Biochemist: The target is a bacterial transcriptional regulator of the XRE family, and the binder is a nanobody.

Target sequence: MSRELQNSPDILARAFGDVLRSVRKERGLSQEELGDESGYHRTYVSLLERGLKSPSLQTIFQLAHALNTPPSKLLADVEGVMREMTP

Starting nanobody: QVQLVESGGGLVQPRGSLRLSCAASGFTVRNYAVSWYRQAPGKEREMVSTIFAKSGKTNYSDSVKGRFTISRDNAKNTVYLHMNSLKPEDTAVYYCNAAIYGSNPWGQGTQVTVSS

Backbone model:
């Protein structure tokens, strides 16, 4: 499969989910606690972390704000994970 | 203008205590997660503790867990770091930080020195 096809929304959603889980764990928050801090239900946080939902820009900013990390840093980490997912 | 001002640092003997203050202006501390960081000479800045906005839950690095306590006084718009059982390894400049939309303010820091 060509490199361009591997930048599909599924790969982006998986990378975002991995980064979100990593940062949440660094902050010592459960999925329920992150949901409470960001205004989302625990189930939605779980879906995001599993790569089963794609977040909106507003969602990305609200999660980053709740975690006390710049949205730009969060997205930079996402790009890094995506590079690791592709050969 | 969004601003954070750290204070309360100083020279203290081992096993002593200090209280650091992070006074905020231009925003309400209750609405944001606020973290304390520290940077020792020749080392990278490291996270020490966080207090989360809505729950008020706290988190600590392993190096300070059980010795440091973060707290928030909403009436004074201030976050505190209560440091007990201080060790020479705790010597560093301490900074507080909050992630705010369109801004990510750092204070100037306050020096804590624990004599050996």
């Amino acid at each position: 499969m060509s490199r361009e096809l591997q930048n599909s929304p599924d790969i982006l959603a998986r990378a975002f989910g991995d980064v979100l889980r990593s940062v949440r764990k660094e902050r010592g928050l459960s999925q329920e606690e992150l949901g409470d801090e960001s205004g989302y239900h625990r189930t939605y946080v779980s879906l995001l972390e599993r790569g089963l939902k794609s977040p909106s820009l507003q969602t990305i900013f609200q999660l980053a704000h709740a975690l006390n990390t710049p949205p730009s840093k969060l997205l930079a980490d996402v790009e890094g994970v995506m590079r690791e997912m592709t050969p | 203008q969004v601003q954070l001002v750290e204070s309360g640092g100083g020279l203290v003997q081992p096993r002593g205590s200090l209280r650091l203050s992070c006074a905020a202006s231009g925003f309400t501390v209750r609405n944001y997660a606020v973290s304390w960081y520290r940077q020792a000479p020749g080392k990278e800045r490291e996270m020490v503790s966080t207090i989360f906005a809505k729950s008020g839950k706290t988190n600590y690095s392993d190096s300070v867990k059980g010795r440091f306590t973060i707290s928030r006084d909403n009436a004074k718009n201030t976050v505190y770091l209560h440091m007990n059982s201080l060790k020479p390894e705790d010597t560093a400049v301490y900074y507080c930080n909050a992630a705010i939309y369109g801004s990510n303010p750092w204070g100037q820091g306050t020096q804590v020195t624990v004599s050996s």

Where do they meet?

Structural biologist: On a surface of helices and adjoining loops. The nanobody's CDR2 faces the target's Arg27, Leu29, Glu33 and Glu37, while CDR1 and CDR3 cover its Phe61, His65 and Asn68. Numbering is sequential along each chain, with no antibody scheme. All structures and changes in binding here are predictions, not measurements.

Biochemist: Each step makes replacements in the template, the best nanobody so far. What does Ser55Glu + Tyr101Phe do?

Structural biologist: It is far inferior by the score, with no reliable pose. In the template, Ser55 of CDR2 hydrogen-bonds to target Glu37, and Tyr101 of CDR3 rests on target Phe61 and His65. Setting one carboxylate beside another plausibly causes repulsion, though the lost tyrosine hydroxyl could also matter.

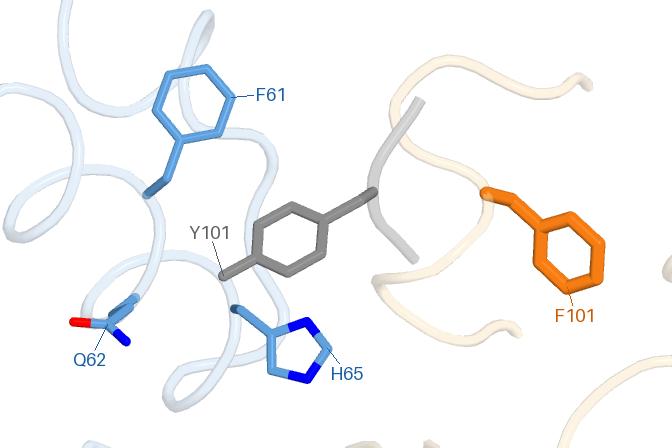
Tyr101Phe laid onto the template's pose near target Phe61, Gln62 and His65, with the old side chain gray, the new one orange and target residues blue. These views use one predicted model apiece and draw its polar contacts as dashes; only those that persist from model to model count as bonds in the text.

Biochemist: And Asn31Asp + Ala33Ser, in CDR1?

Structural biologist: Inferior by the score, and the pose becomes uncertain. The template's Asn31 bonds through its backbone to target His65, and Ala33 touches target Asn68. Aspartate keeps that backbone, so its charge near an acidic surface is a possible cause.

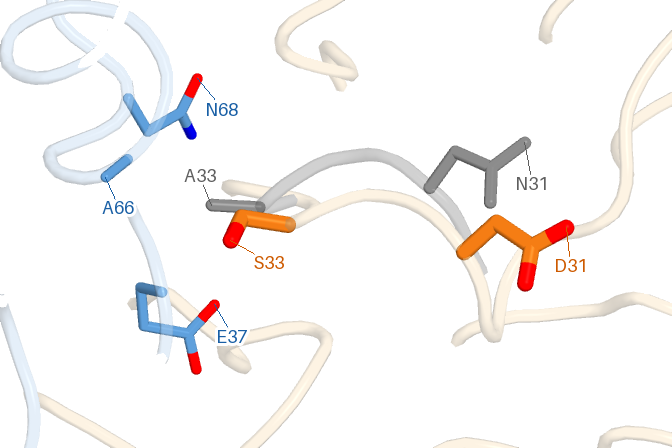
Ala33Ser and Asn31Asp, with target Glu37, Ala66 and Asn68.

Biochemist: What about Val34Ile + Phe52Tyr?

Structural biologist: By the score it is much inferior, and cannot be placed confidently. Binder Val34 in CDR1 only grazes target Asn68, but Phe52 in CDR2 lies against target Arg27, Leu29 and Glu37. An added hydroxyl may fit poorly there.

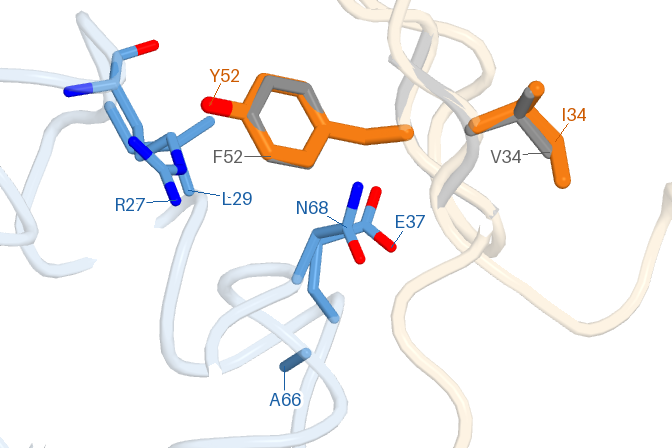
Phe52Tyr and Val34Ile laid onto the template's pose, with target Arg27, Leu29, Glu37 and Asn68.

Biochemist: How does Tyr32His + Ala33Gln fare?

Structural biologist: It is inferior by a wide margin, without a dependable pose. Binder Tyr32 leans on target His65, and histidine offers a smaller, more polar ring. Glutamine may also need more room than alanine has beside target Asn68.

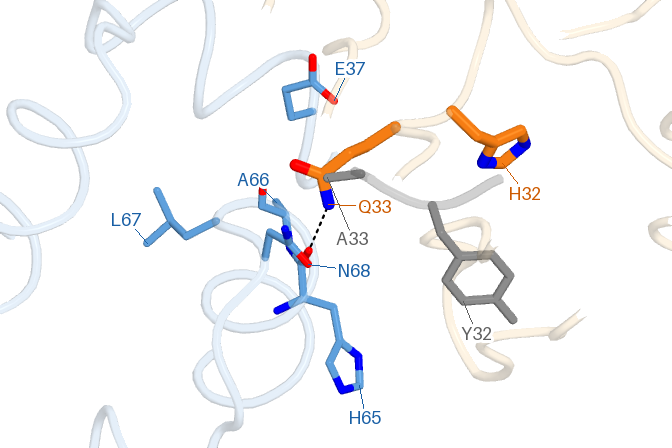
Ala33Gln and Tyr32His, with target Glu37, His65 and Asn68.

Biochemist: Next, Asn59Thr + Asn97Tyr?

Structural biologist: That is far superior by the score and becomes the template. In CDR2, Asn59 merely touched target Arg27; threonine hydrogen-bonds to its backbone and fits against both it and Gly28. In CDR3, Tyr97 keeps the backbone bond to target Asn68 and adds packing on Asn68 and Pro70. Binder Lys57 also gains contact with target Leu29. Both replacements seem to fill out the interface, so their shares are unknown.

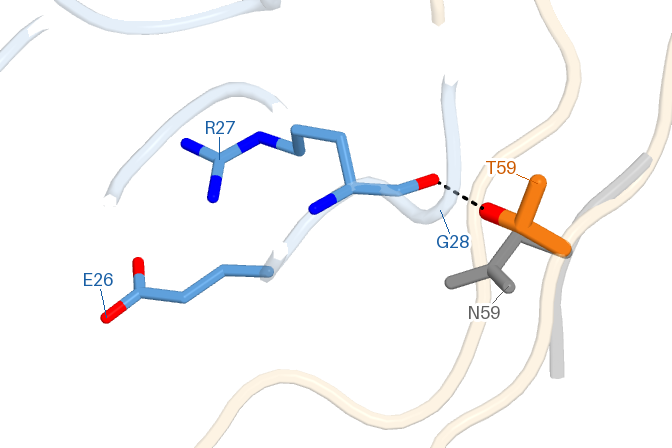
Asn59Thr, with target Glu26, Arg27 and Gly28.

Biochemist: What comes of Tyr32Phe + Phe52Tyr + Tyr101Pro?

Structural biologist: A much inferior design by the score, with no trustworthy pose. This template's Tyr101 hydrogen-bonds to the backbone of target Phe61 and covers Phe61 and His65. Proline drops that ring and may distort CDR3, while the other replacements alter rings facing target His65 and Leu29.

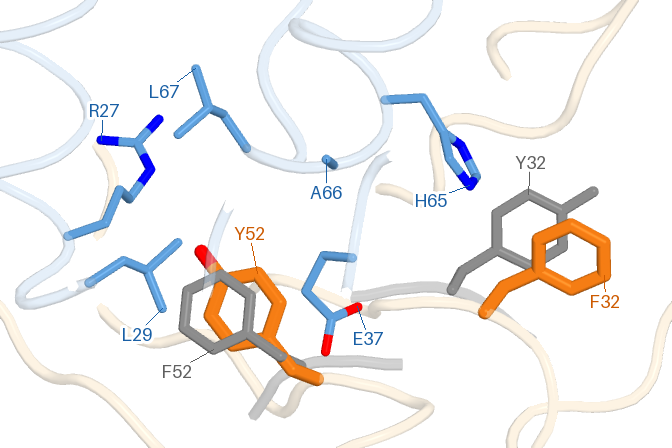
Phe52Tyr and Tyr32Phe, with target Arg27, Leu29, Glu37 and His65.

Biochemist: And Ser35Ile + Phe52Val?

Structural biologist: It scores as far inferior, and no pose is convincing. Isoleucine cannot make the hydrogen bond from Ser35 in CDR1 to target Asn68. Valine is probably too short to span target Arg27, Leu29 and Glu37 as phenylalanine does.

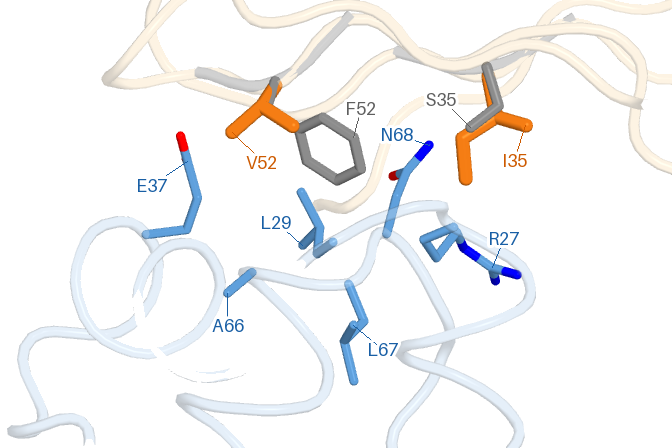
Phe52Val and Ser35Ile laid onto the template's pose, with target Arg27, Leu29, Glu37 and Asn68.

Biochemist: What of Ala33Gln + Lys57Gln + Tyr101Leu?

Structural biologist: The score puts it far below the template, and its placement is unreliable. Neutral glutamine cannot keep the salt bridge from Lys57 in CDR2 to target Glu33. Leucine cannot hydrogen-bond to target Phe61 as tyrosine does, and glutamine at binder position 33 may crowd target Asn68.

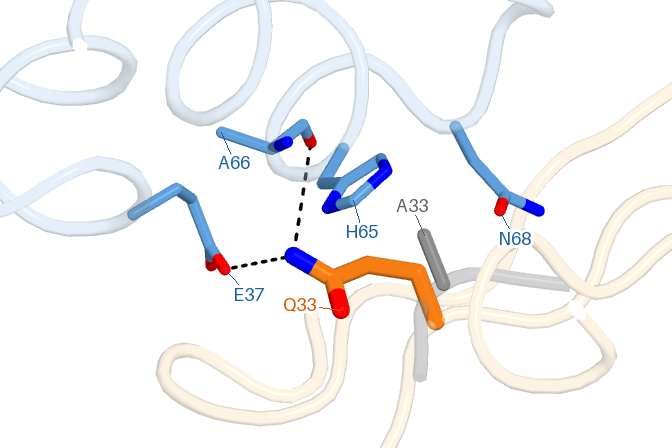
Ala33Gln, with target Glu37, His65, Ala66 and Asn68.

Biochemist: Then Phe52Arg + Tyr101Val?

Structural biologist: Heavily inferior by the score, with the pose unresolved. Arginine might pair with target Glu37, but it also brings positive charge near target Arg27 and nonpolar Leu29. Valine shortens the binder's reach toward target Phe61 and His65.

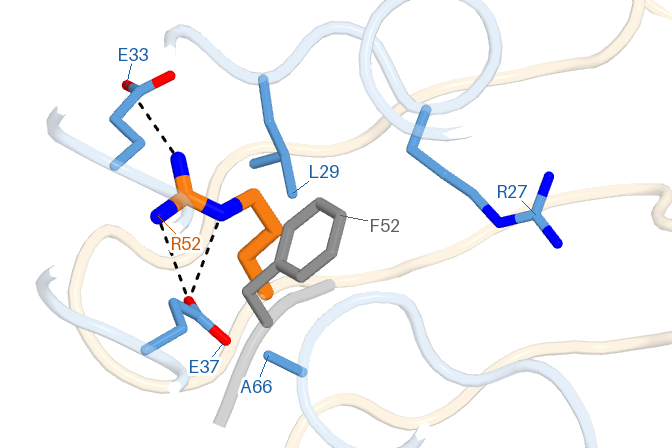
Phe52Arg, with target Arg27, Leu29, Glu33 and Glu37.

Biochemist: How about Phe52Trp + Tyr97Met?

Structural biologist: It is far inferior by the score. Tryptophan keeps phenylalanine's partners and adds target Leu67, while methionine holds target Asn68 but loses Pro70. Nearby, binder Thr59 stops packing on target Arg27 and Gly28, and Lys57 trades target Leu29 for a bond to the Gly28 backbone. The larger ring may displace its neighbours.

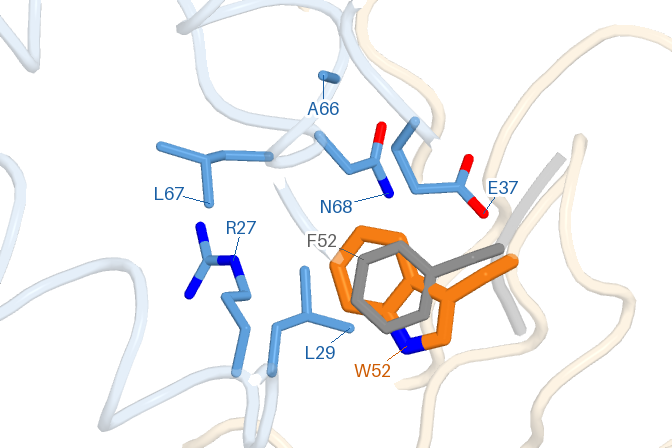
Phe52Trp, with target Arg27, Leu29, Glu37 and Leu67.

Biochemist: What happens with Lys57Tyr + Thr59Leu + Asn104Leu?

Structural biologist: The result is much inferior by the score. Tyrosine touches target Glu33 and hydrogen-bonds to Asp36, but the salt bridge is gone. Leu59 gives up target Arg27 and Gly28 for Leu29, and Leu104 in CDR3 loses asparagine's contact with target Pro70. The new contacts apparently cannot repay those losses.

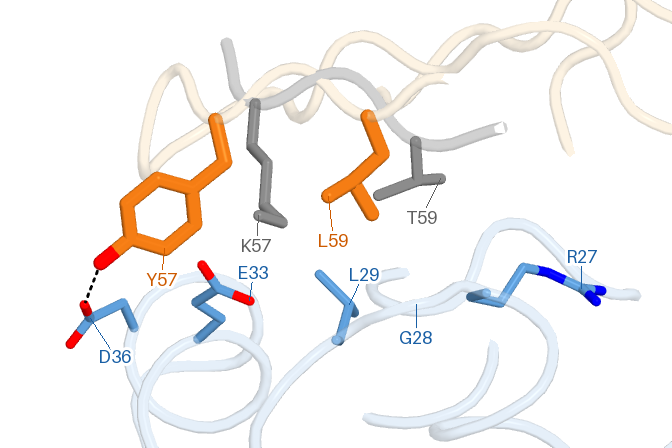
Lys57Tyr and Thr59Leu, with target Arg27, Gly28, Leu29, Glu33 and Asp36.

Biochemist: And Phe52Thr + Lys57Arg + Tyr101Phe?

Structural biologist: Greatly inferior by the score, with no credible pose. Arginine preserves the charge facing target Glu33, so I suspect more the ring removed from beside target Leu29, or the hydroxyl that bonded to target Phe61.

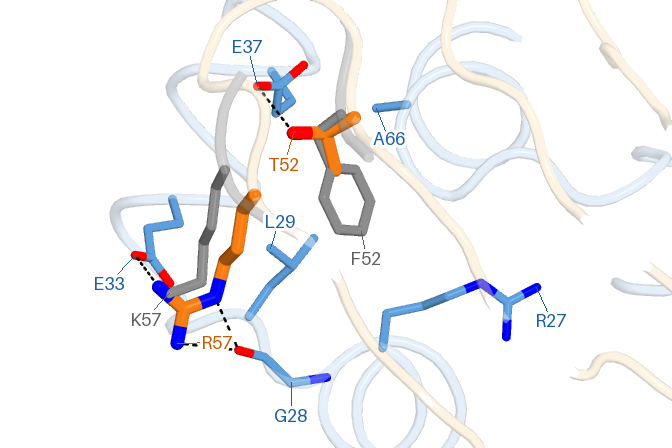
Lys57Arg and Phe52Thr, with target Arg27, Leu29, Glu33 and Glu37.

Biochemist: Where does Phe52Met + Lys57Asn land?

Structural biologist: Far below the template by the score. Methionine keeps target Leu29 and Glu37 but loses Arg27, which gains a hydrogen bond from binder Tyr37. Short, neutral Asn57 makes no lasting contact, and the missing salt bridge to target Glu33 probably contributes.

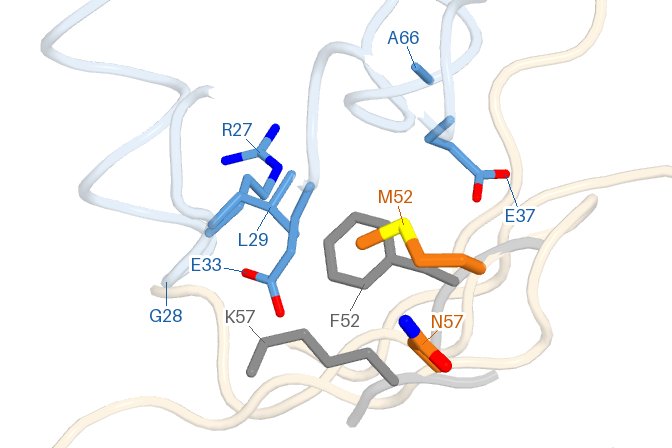
Phe52Met and Lys57Asn, with target Arg27, Leu29, Glu33 and Glu37.

Biochemist: What about Lys54Asn + Ser55Thr, in CDR2?

Structural biologist: It is superior by the score and takes over as the template. Both positions keep their bonds to target Glu37. Lysine made no salt bridge there, and asparagine adds a hydrogen bond to the Glu37 backbone. Threonine retains serine's hydroxyl and adds packing, probably through its methyl group. This closer grip may outweigh binder Tyr97 losing its packing on target Asn68.

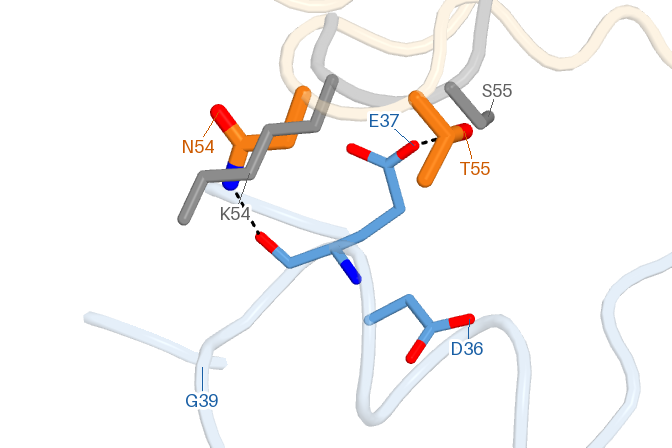
Lys54Asn and Ser55Thr, with target Asp36, Glu37 and Gly39.

Biochemist: And Thr59Ser + Tyr97Ile?

Structural biologist: The score rates it far inferior. Serine still bonds to the backbone of target Arg27 but no longer packs on Arg27 or Gly28, suggesting that threonine's methyl matters. Ile97 keeps the backbone bond to target Asn68, so the contacts reveal no cost there, though one may exist.

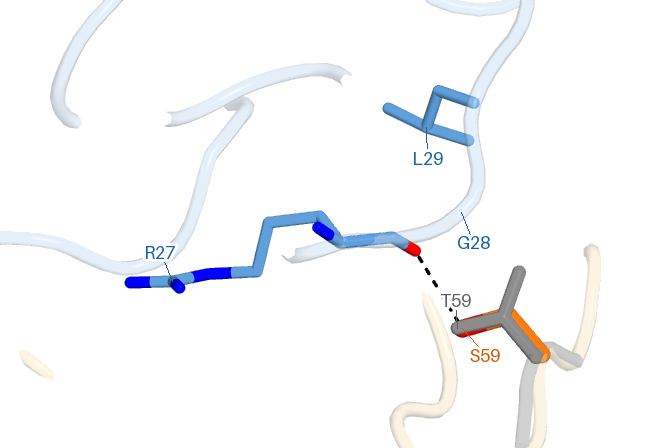
Thr59Ser, with target Arg27, Gly28 and Leu29.

Biochemist: How does Ser35Ala + Thr55Leu compare?

Structural biologist: It is much inferior by the score. Two hydroxyl bonds disappear, from binder Ser35 to target Asn68 and from Thr55 to target Glu37, which likely explains part of it. Leucine keeps the backbone bond and touches target Glu33. Binder Tyr97 regains packing on target Asn68, but Thr59 loses it on target Arg27 and Gly28.

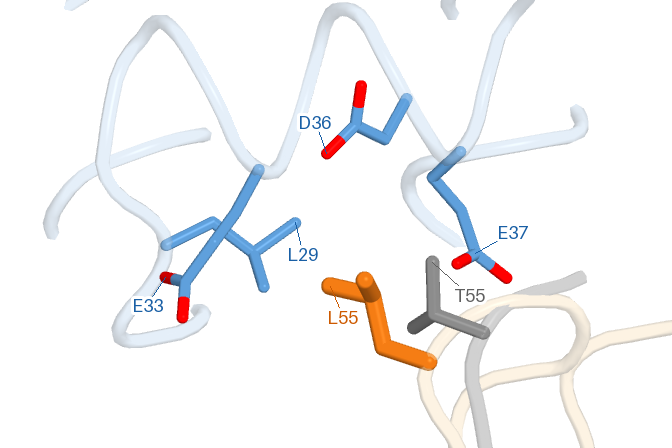
Thr55Leu, with target Leu29, Glu33, Asp36 and Glu37.

Biochemist: What does Ala33Arg + Phe52Tyr give?

Structural biologist: A far inferior design by the score, whose pose is in doubt. Arginine may overfill alanine's place against target Asn68. Tyrosine beside target Leu29 has now appeared in three inferior variants, though never alone.

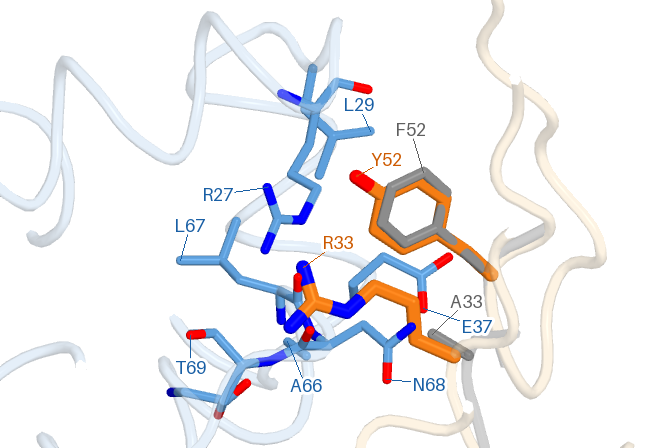
Phe52Tyr and Ala33Arg laid onto the template's pose, with target Arg27, Leu29, Glu37 and Asn68.

Biochemist: And Val29Phe + Ala33Ser + Tyr101Ile?

Structural biologist: By the score it is superior, so it becomes the template. Binder position 29, in CDR1, has no stable target contact before or after, and Ser33 touches target Asn68 as alanine did. Ile101 gives up target His65 and the hydrogen bond to Phe61, but packs on Phe61 and Pro71, a nonpolar pair that may suit it. Binder Phe52 loses target Arg27, and Lys57 loses target Leu29, so the contacts only partly explain the gain. Serine's presence here also casts suspicion on Asn31Asp earlier, though the templates differ.

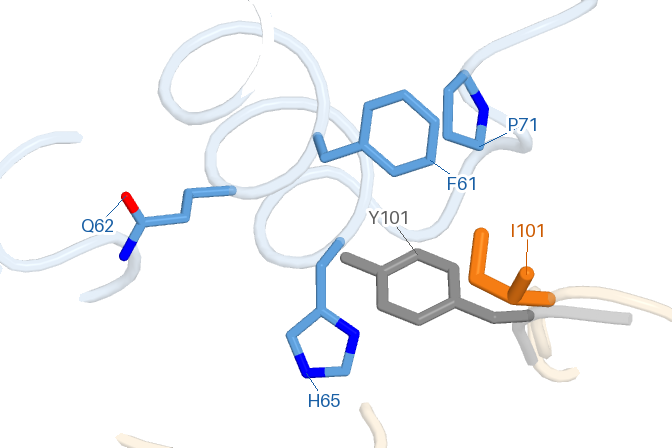
Tyr101Ile, with target Phe61, Gln62, His65 and Pro71.

Biochemist: Which design is best overall?

Structural biologist: That one, which is far superior to the start by the score and has a confidently predicted interface. It carries Val29Phe + Ala33Ser + Lys54Asn + Ser55Thr + Asn59Thr + Asn97Tyr + Tyr101Ile.

Final nanobody: QVQLVESGGGLVQPRGSLRLSCAASGFTFRNYSVSWYRQAPGKEREMVSTIFANTGKTTYSDSVKGRFTISRDNAKNTVYLHMNSLKPEDTAVYYCYAAIIGSNPWGQGTQVTVSS

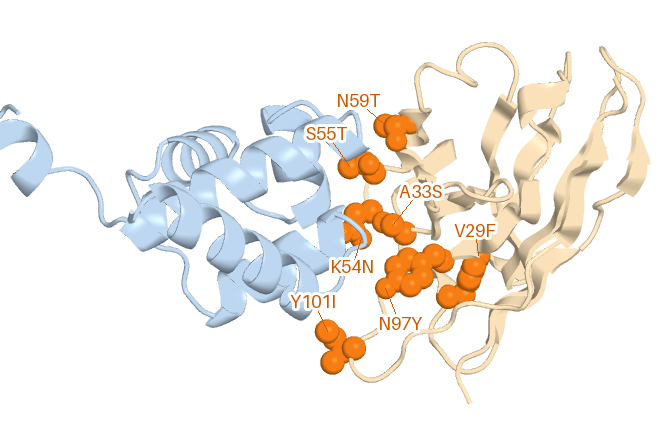
The whole final complex, with the target pale blue, the binder pale orange and side chains that differ from the start as orange spheres.

Biochemist: So what does this target want from a binder?

Structural biologist: In CDR2, the predictions favor small polar side chains, Asn54 and Thr55, that join the backbone of Ala53 in gripping target Glu37. They also favor Phe52 against target Leu29 and Glu37, Lys57 for the salt bridge to target Glu33, and Thr59 to both bond and pack at target Arg27 and Gly28.

Around target Asn68, they favor alanine or serine at binder position 33, a hydroxyl at 35, and backbone bonds from Tyr97 and Ala99. Binder Asn31 and Tyr32 hold target His65. Ile101 covers target Phe61 and Pro71, although leucine and valine there appear only in inferior combinations.

Biochemist: And what should be avoided?

Structural biologist: The predictions disfavor acidic side chains at binder positions 31 and 55, bulk at 33, and removing the charge at 57 or the hydroxyls at 35, 55 and 59. Every variant that replaces Phe52 or Tyr97 is inferior too. Since replacements always come in groups, each preference is an inference about predicted binding.